# Substitutions in a nanobody against a HicB family protein

Target, a HicB family protein from Solidesulfovibrio magneticus: MKYKDFIGEFEYDAEAKFFHGRVVNIRDTVTFEGASASELEQALTDSVEDYLEFCRDLGREPDKPFSGKFN

Starting nanobody (VHH): QVQLQESGGGLVQAGGSLRLSCAASGTIDSDDPMGWYRQAPGKEREFVAAILSRGIAPYADSVKGRFTISRDNAKNTVYLQMNSLKPEDTAVYYCAVWDSRRRDYRIPAYWGQGTQVTVSS

In silico complex, binder last:
């Protein structure tokens, strides 16, 4: 799943009974969680927007998303 | 009011590791970002890392891949795991907390007193 070129990957956390996601094409840490695909898409959007806002306020450039996965 | 207590600084050889801790006393919202700045002699204080709600953690370019920030909300404590330390990492490290209610993250609302990190070559 994707928002503004940020690629999110997710997996099921059986202990929490919840999906846990991470943006995989940047070096900074951006995570998101949800119980459904709709919740995951909204959570990805919210987390990316919060990340961008924080970077902007600090006067720092956010990581540019790479094509494909970042190692 | 909020008071910040830093610990874990010290002298370490290049390539070594340190873990900084900062415990906050007083009232802190779990949504208040917490983080670290540093200041080397003769330089301006610079951003190192922060951790926001939802596990968002931006890092300064110079520390990406070497430093990891984490948070224990039950203890109101933020940690900075510093690996692969270089002499250029020598600085006073300051704990910082932003007030999430202001929605303006340009300047942290609270600062610690600083802990010295010295990396020898």
């Amino acid at each position: 799943m994707k928002y503004k070129d940020f690629i999110g990957e997710f997996e099921y956390d059986a202990e929490a009974k919840f999906f846990h996601g991470r943006v995989v094409n940047i070096r900074d840490t951006v995570t998101f969680e949800g119980a459904s695909a709709s919740e995951l898409e909204q959570a990805l959007t919210d987390s990316v927007e919060d990340y961008l806002e924080f970077c902007r306020d600090l006067g720092r450039e956010p990581d540019k998303p790479f094509s494909g996965k970042f190692n | 009011q909020v008071q910040l207590q830093e610990s874990g600084g010290g002298l370490v050889q290049a390539g070594g590791s340190l873990r900084l801790s900062c415990a906050a006393s007083g009232t802190i919202d779990s949504d208040d970002p917490m983080g670290w700045y540093r200041q080397a002699p003769g330089k301006e204080r610079e951003f190192v890392a922060a951790i926001l709600s939802r596990g968002i953690a931006p890092y300064a370019d110079s520390v990406k891949g070497r430093f990891t920030i984490s948070r224990d909300n039950a203890k109101n404590t933020v940690y900075l795991q510093m690996n692969s330390l270089k002499p250029e990492d020598t600085a006073v490290y300051y704990c910082a907390v932003w007030d999430s209610r202001r929605r303006d993250y340009r300047i942290p609302a609270y600062w610690g007193q600083g802990t010295q990190v010295t990396v020898s070559s």

The target site comprises a helical face from S47 to L58, a strand from T29 to E33, and loops around D28 and R60. The nanobody meets it with CDR2, CDR3, and a little of CDR1 and the framework. Numbering is sequential along each chain, and every substitution is in the binder. All structures and binding outcomes here are computed, not measured.

## 1. G55Y

G55, in CDR2, only grazes the target's T29, V30 and T31. Put simply, G55Y is predicted to make this binder stick more tightly than the starting design, and it is kept.

Y55 lies along target T31, F32 and E33, pairing backbones with T31 and hydrogen bonding to E33. Binder R54 moves its salt bridge from target D50 to E33. The gain probably comes from a firmer hold on the strand.

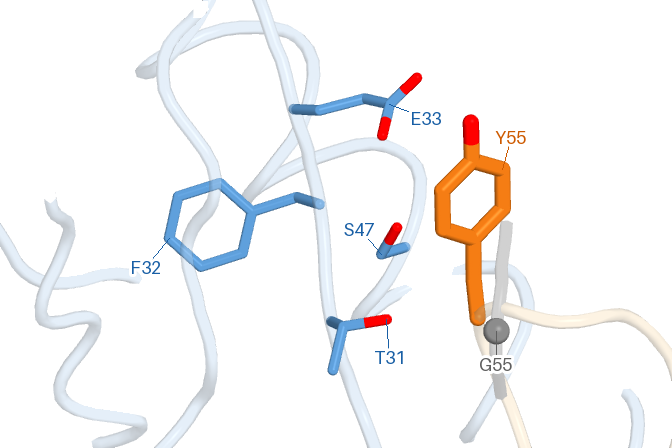
G55Y beside target T31, F32 and E33, with the old side chain gray, the new one orange and target residues blue. Here and below, any dashes link polar atoms that lie close in one sampled model; some don't hold up in repeat predictions, and the text doesn't count them.

## 2. I56L

I56, in CDR2, rests on S47, D50 and Y51 of the target helix. The I56L mutant is predicted to bind much less strongly, so I56 stays.

L56 loses target S47, and binder Y105 loses its backbone pairing with target D57. The two side chains are isomers, so shape is the likely issue: isoleucine branches next to the backbone, leucine farther out.

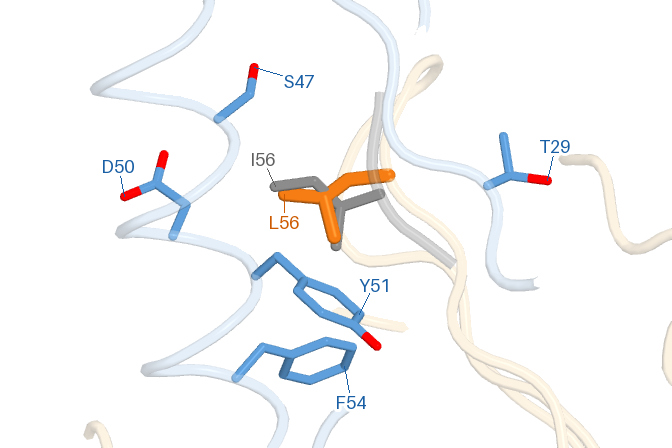
I56L near target S47, D50 and Y51.

## 3. P33R and Y55G

P33, in CDR1, touches target F54, while Y55 holds the strand. The predicted effect of this pair is an impairment, and neither is kept.

R33 retains target F54 and adds a salt bridge to D57, but G55 gives up the strand contacts. The reversion could explain the loss, since it undoes mutant 1. The effect of P33R alone is unknown.

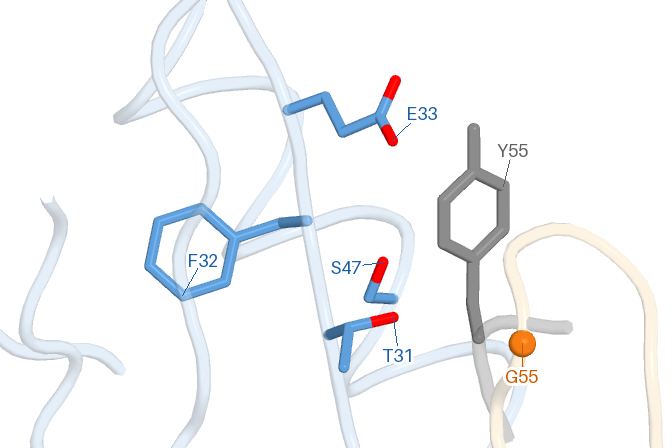
Y55G beside target T31, F32 and E33.

## 4. W98I

W98, in CDR3, leans on target L58. Incorporating W98I is expected to reduce affinity sharply, so W98 stays.

I98 makes no lasting contact, and the binder's P33 slips off target F54. Isoleucine is hydrophobic but apparently lacks the reach of an aromatic ring.

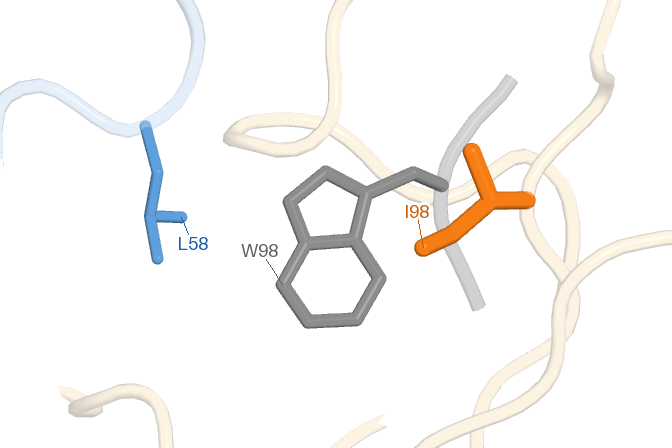
W98I near target L58.

## 5. I51F

I51, in CDR2, just brushes target F54. For I51F, the model expects binding to fall, and the mutant is dropped.

F51 has no stable contact with the target. Binder R103 gains a salt bridge to target E53, but P33 and Y105 lose packing on the helix. The larger ring may disturb the nanobody's own loops.

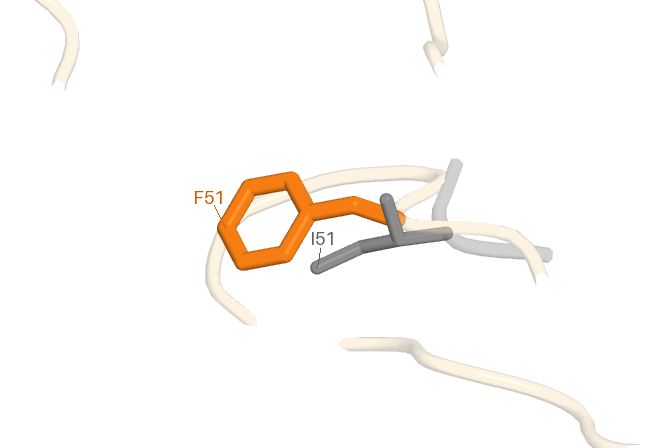
I51F, with no target residue close enough to draw.

## 6. I56V

This mutant returns to I56, against target S47, D50 and Y51. Compared with the best design so far, the predicted outcome for I56V is a gain, and it is carried forward.

Of those partners V56 keeps only Y51, while binder L52 reaches target D50 and binder R106 pairs backbones with D57. Valine retains the branch next to the backbone that leucine lacks, and its smaller size may let the neighbors settle closer.

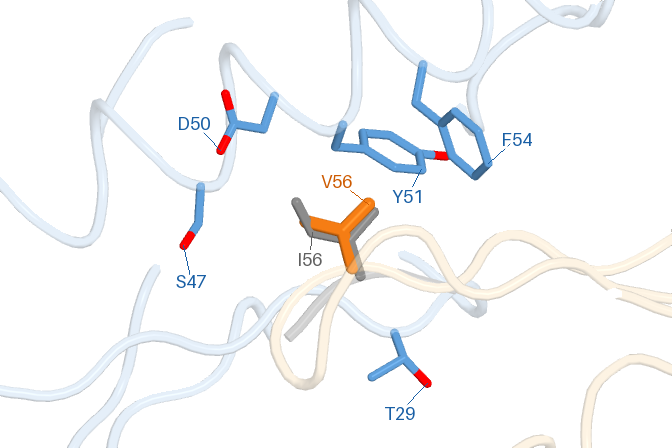
I56V near target S47, D50 and Y51.

## 7. Y55N

Y55 still covers target T31, F32 and E33. Put simply, Y55N is predicted to loosen the binder's grip, so Y55 stays.

N55 hardly meets the strand, and the backbone pairing with target T31 disappears, as does binder R54's salt bridge to E33. Asparagine may be too short to hold this part of the loop in place.

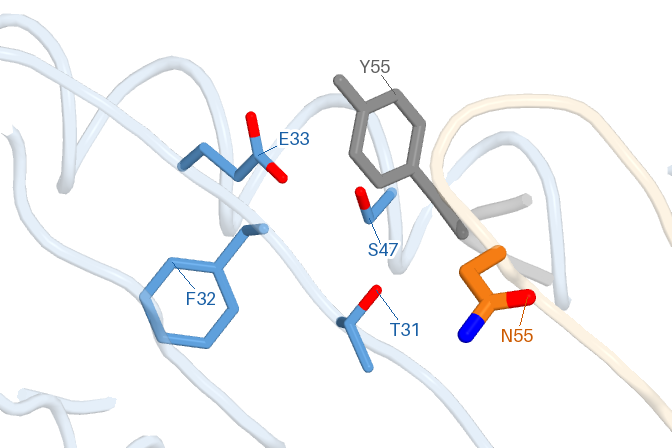
Y55N beside target T31, F32 and E33.

## 8. A50R, L52K, A57K and Y105K

Binder A50, L52 and Y105 all touch target F54, and A57 pairs backbones with target T29. This mutant is predicted to bind far less strongly and is discarded.

The model cannot place it reliably on the target. Crowding charged side chains around a hydrophobic patch is a plausible cause, though no single substitution can be blamed.

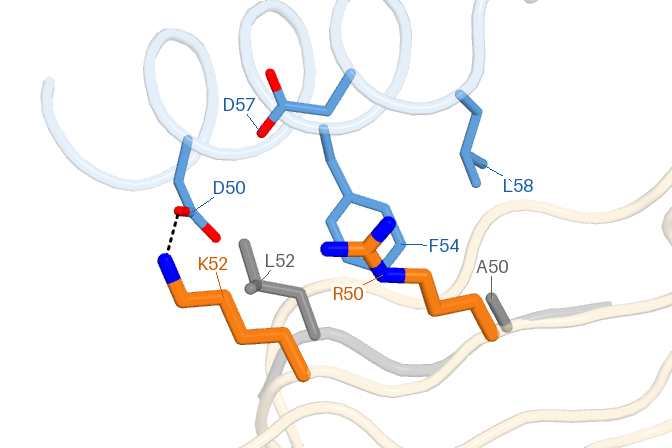
L52K and A50R near target D50, F54, D57 and L58.

## 9. R54K and P58L

In CDR2, R54 forms a salt bridge with target E33, and P58 touches target F54. The predicted effect is an improvement, and both are kept.

K54 preserves the salt bridge. The new leucine spreads across the target's D28, F54, C55 and L58. Filling this largely hydrophobic recess is an attractive explanation, but neither substitution is tested alone.

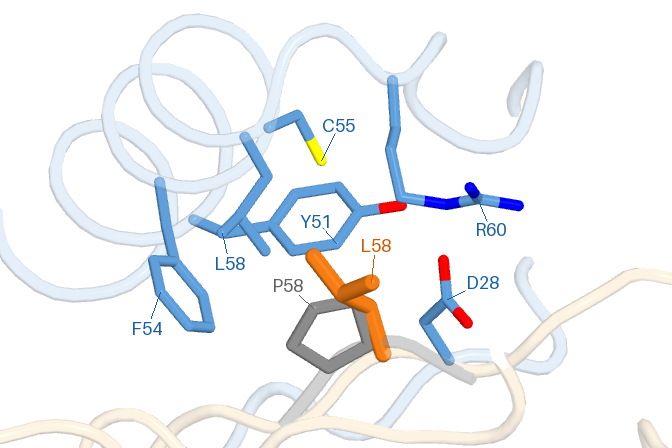
P58L among target D28, F54, C55 and L58.

## 10. A50W

A50 sits against target F54. Incorporating A50W is expected to cut affinity severely, so A50 stays.

W50 lands on target L58 and R60 instead. Binder P33 and L58 lose target F54, which now meets binder S53 and V56. The bulky ring seems to push the interface out of register.

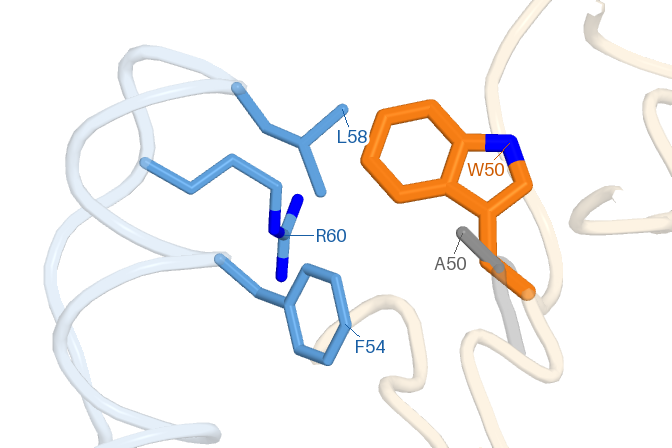
A50W near target F54, L58 and R60.

## 11. L52A, Y55Q, L58Y and W98Y

Binder L52 touches target D50 and F54, Y55 holds the strand, L58 occupies the recess, and W98 meets the target's L58. For this combination, the model expects binding to rise, and all four are carried forward.

Y58 keeps the leucine's partners, adds target Y51, R60 and E61, and hydrogen bonds to the E61 backbone. A ring with a polar tip seems well suited to a hydrophobic recess with a polar rim. A52 retains target F54, Y98 retains L58, and Q55 still pairs with T31, although it lets go of F32 and E33. The credit belongs to the set.

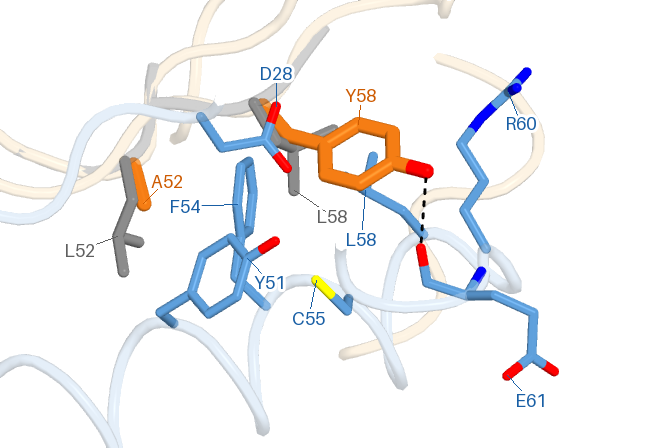
L58Y and L52A near target Y51, F54, R60 and E61.

## 12. A50L, Q55L, V56P and Y105K

A50, V56 and Y105 all contact target F54. Q55 pairs backbones with target T31, and Y105 with D57. Against the best design so far, the predicted outcome is a large loss, and none is kept.

No dependable binding arrangement emerges. Proline may distort CDR2, leucine may crowd position 50, and lysine removes an aromatic contact, but these effects cannot be separated.

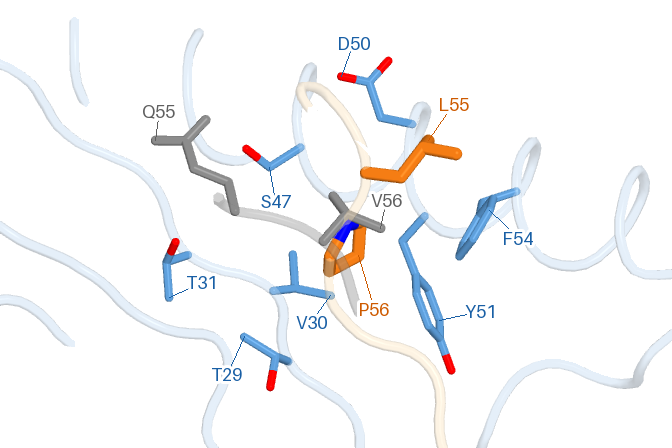
Q55L and V56P laid onto the earlier design's pose, near target T31, Y51 and F54.

## 13. A52T

A52 touches target F54. Put simply, A52T is predicted to make the binder stick less tightly, so A52 stays.

T52 keeps that contact, but binder Q55 leaves target T31 and binder V56 leaves F54. Since leucine served here in earlier designs, size alone is an unlikely reason. Threonine's branching or polarity may shift the loop.

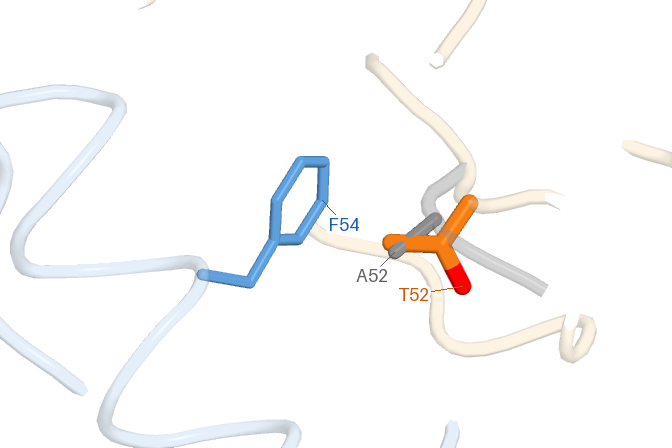
A52T beside target F54.

## 14. I51P and R106E

I51 lies at the fringe of target F54, and R106, in CDR3, skims target D57, L58 and G59. This mutant is predicted to bind much more weakly and is set aside.

Its placement is too uncertain to read contacts from. Proline could disrupt the base of CDR2, and glutamate could be repelled by target D57.

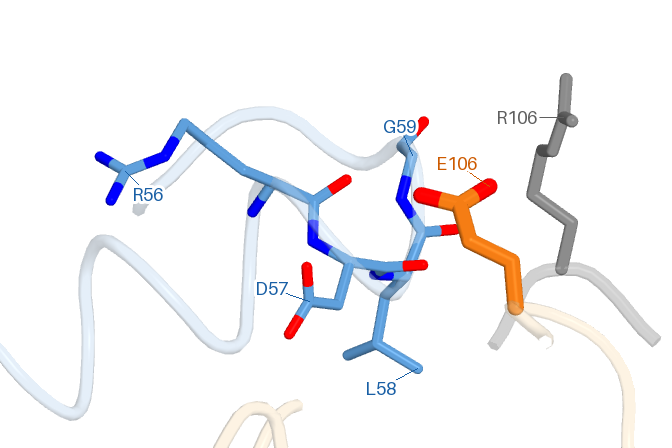
R106E laid onto the earlier design's pose, near target D57, L58 and G59.

## 15. Y58I and Y59F

Y58 fills the recess out to target E61. Its neighbor Y59 touches target D28, bonds to it through the backbone, and hydrogen bonds to T29. The predicted effect is an impairment, so both tyrosines stay.

I58 keeps the hydrophobic contacts but loses target R60 and E61. F59, lacking a hydroxyl, loses the bond to T29. Either loss could matter.

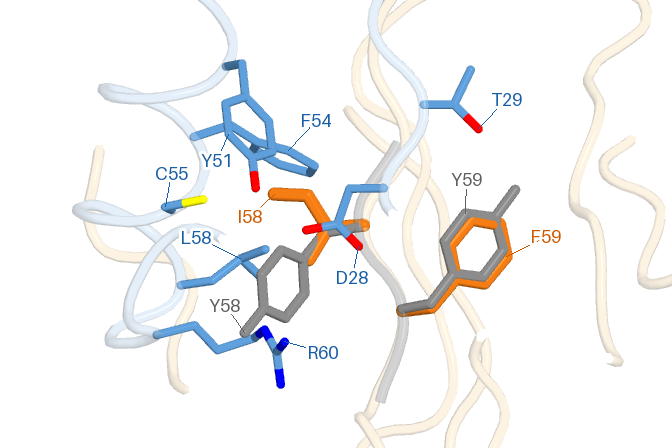
Y58I and Y59F near target D28, T29, F54 and R60.

## 16. I51L

I51 still has only marginal contact with target F54. Incorporating I51L is expected to leave affinity about the same, and I51 is retained.

L51 is equally peripheral. The position seems to tolerate an aliphatic side chain of the same size better than the ring in mutant 5.

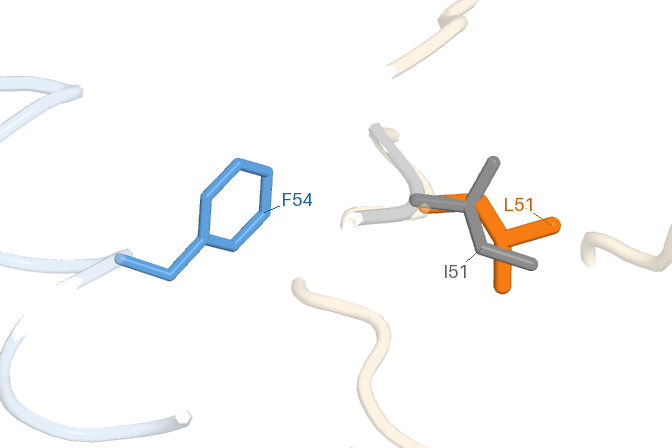
I51L near target F54.

## 17. Y58W and Y59V

Y58 spans the recess and Y59 meets target D28 and T29. For this pair, the model expects binding to fall, and neither is kept.

W58 still bonds to the target's E61 backbone but loses Y51, F54 and C55, suggesting that it is too broad to seat fully. V59 keeps only the backbone bond to target D28, which may also contribute.

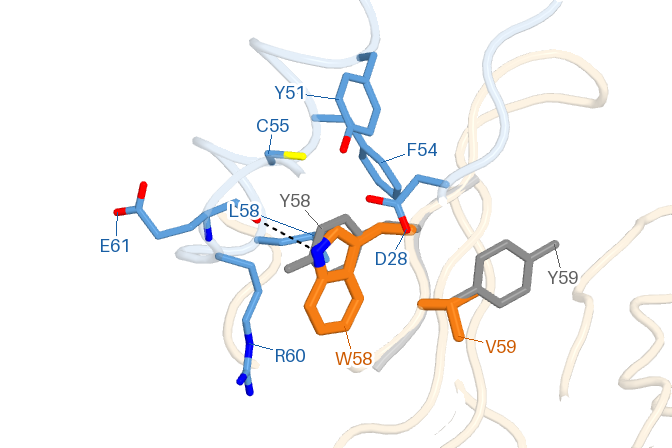
Y58W and Y59V near target D28, Y51, F54 and E61.

## 18. A52N, Q55Y, V56I and Y58L

A52 and V56 touch target F54, Q55 pairs with target T31, and Y58 reaches E61. Relative to the best design so far, the predicted outcome is a loss, and the mutant is dropped.

N52 keeps target F54 but I56 does not, and the leucine falls short of target R60 and E61. Y55 now misses the strand pairing it made in mutant 1, so its usefulness seems to depend on its neighbors.

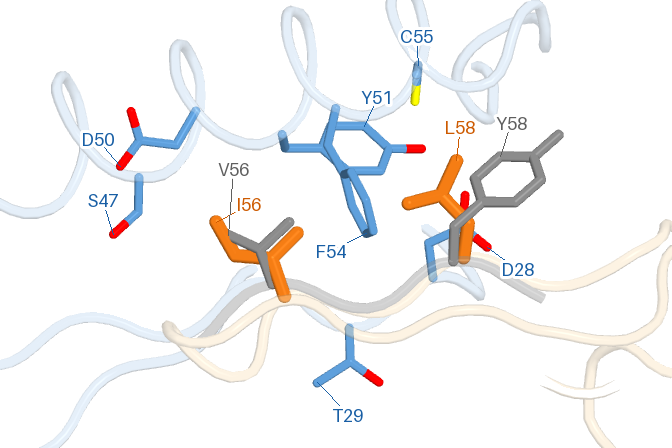
Y58L and V56I near target D28, D50, Y51 and F54.

## What the target wants

The best design overall is mutant 11, predicted with a confident interface to bind far better than the start. It carries L52A, R54K, G55Q, I56V, P58Y and W98Y.

Final sequence: QVQLQESGGGLVQAGGSLRLSCAASGTIDSDDPMGWYRQAPGKEREFVAAIASKQVAYYADSVKGRFTISRDNAKNTVYLQMNSLKPEDTAVYYCAVYDSRRRDYRIPAYWGQGTQVTVSS

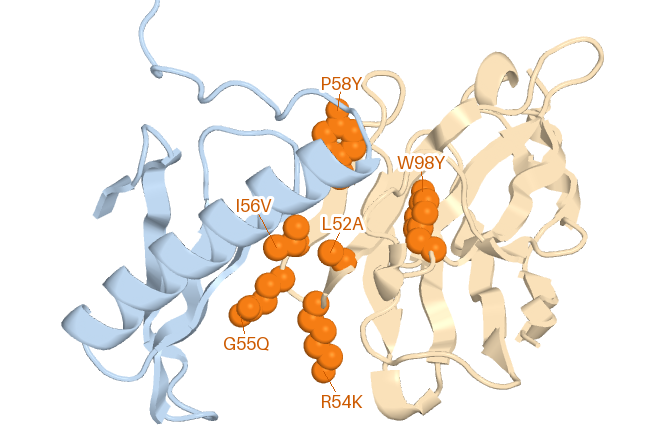
The final complex, with the target pale blue, the binder pale orange and side chains that differ from the start as orange spheres.

The predictions favor a close, uncharged cover over target F54, made of binder P33, A50, A52, V56, Y58 and Y105. Position 50 does best small, and 56 small and branched next to the backbone. Tyrosine at 58 joins hydrophobic packing to a hydrogen bond with target E61, and an aromatic ring at 98 reaches target L58.

Along the target strand, they favor backbone pairing from binder 55 and 57, with glutamine or, in some settings, tyrosine at 55, and Y59 bonding to T29. Positive charge sits at the edges, where binder K64 meets target D28 and binder R103 meets E53 and D57.

The predictions argue against bulk at binder 50 or 51, threonine at 52, asparagine at 55, leucine at 56 and isoleucine at 98. Combinations that put proline at 51 or 56, or cluster charges over target F54, also fare poorly.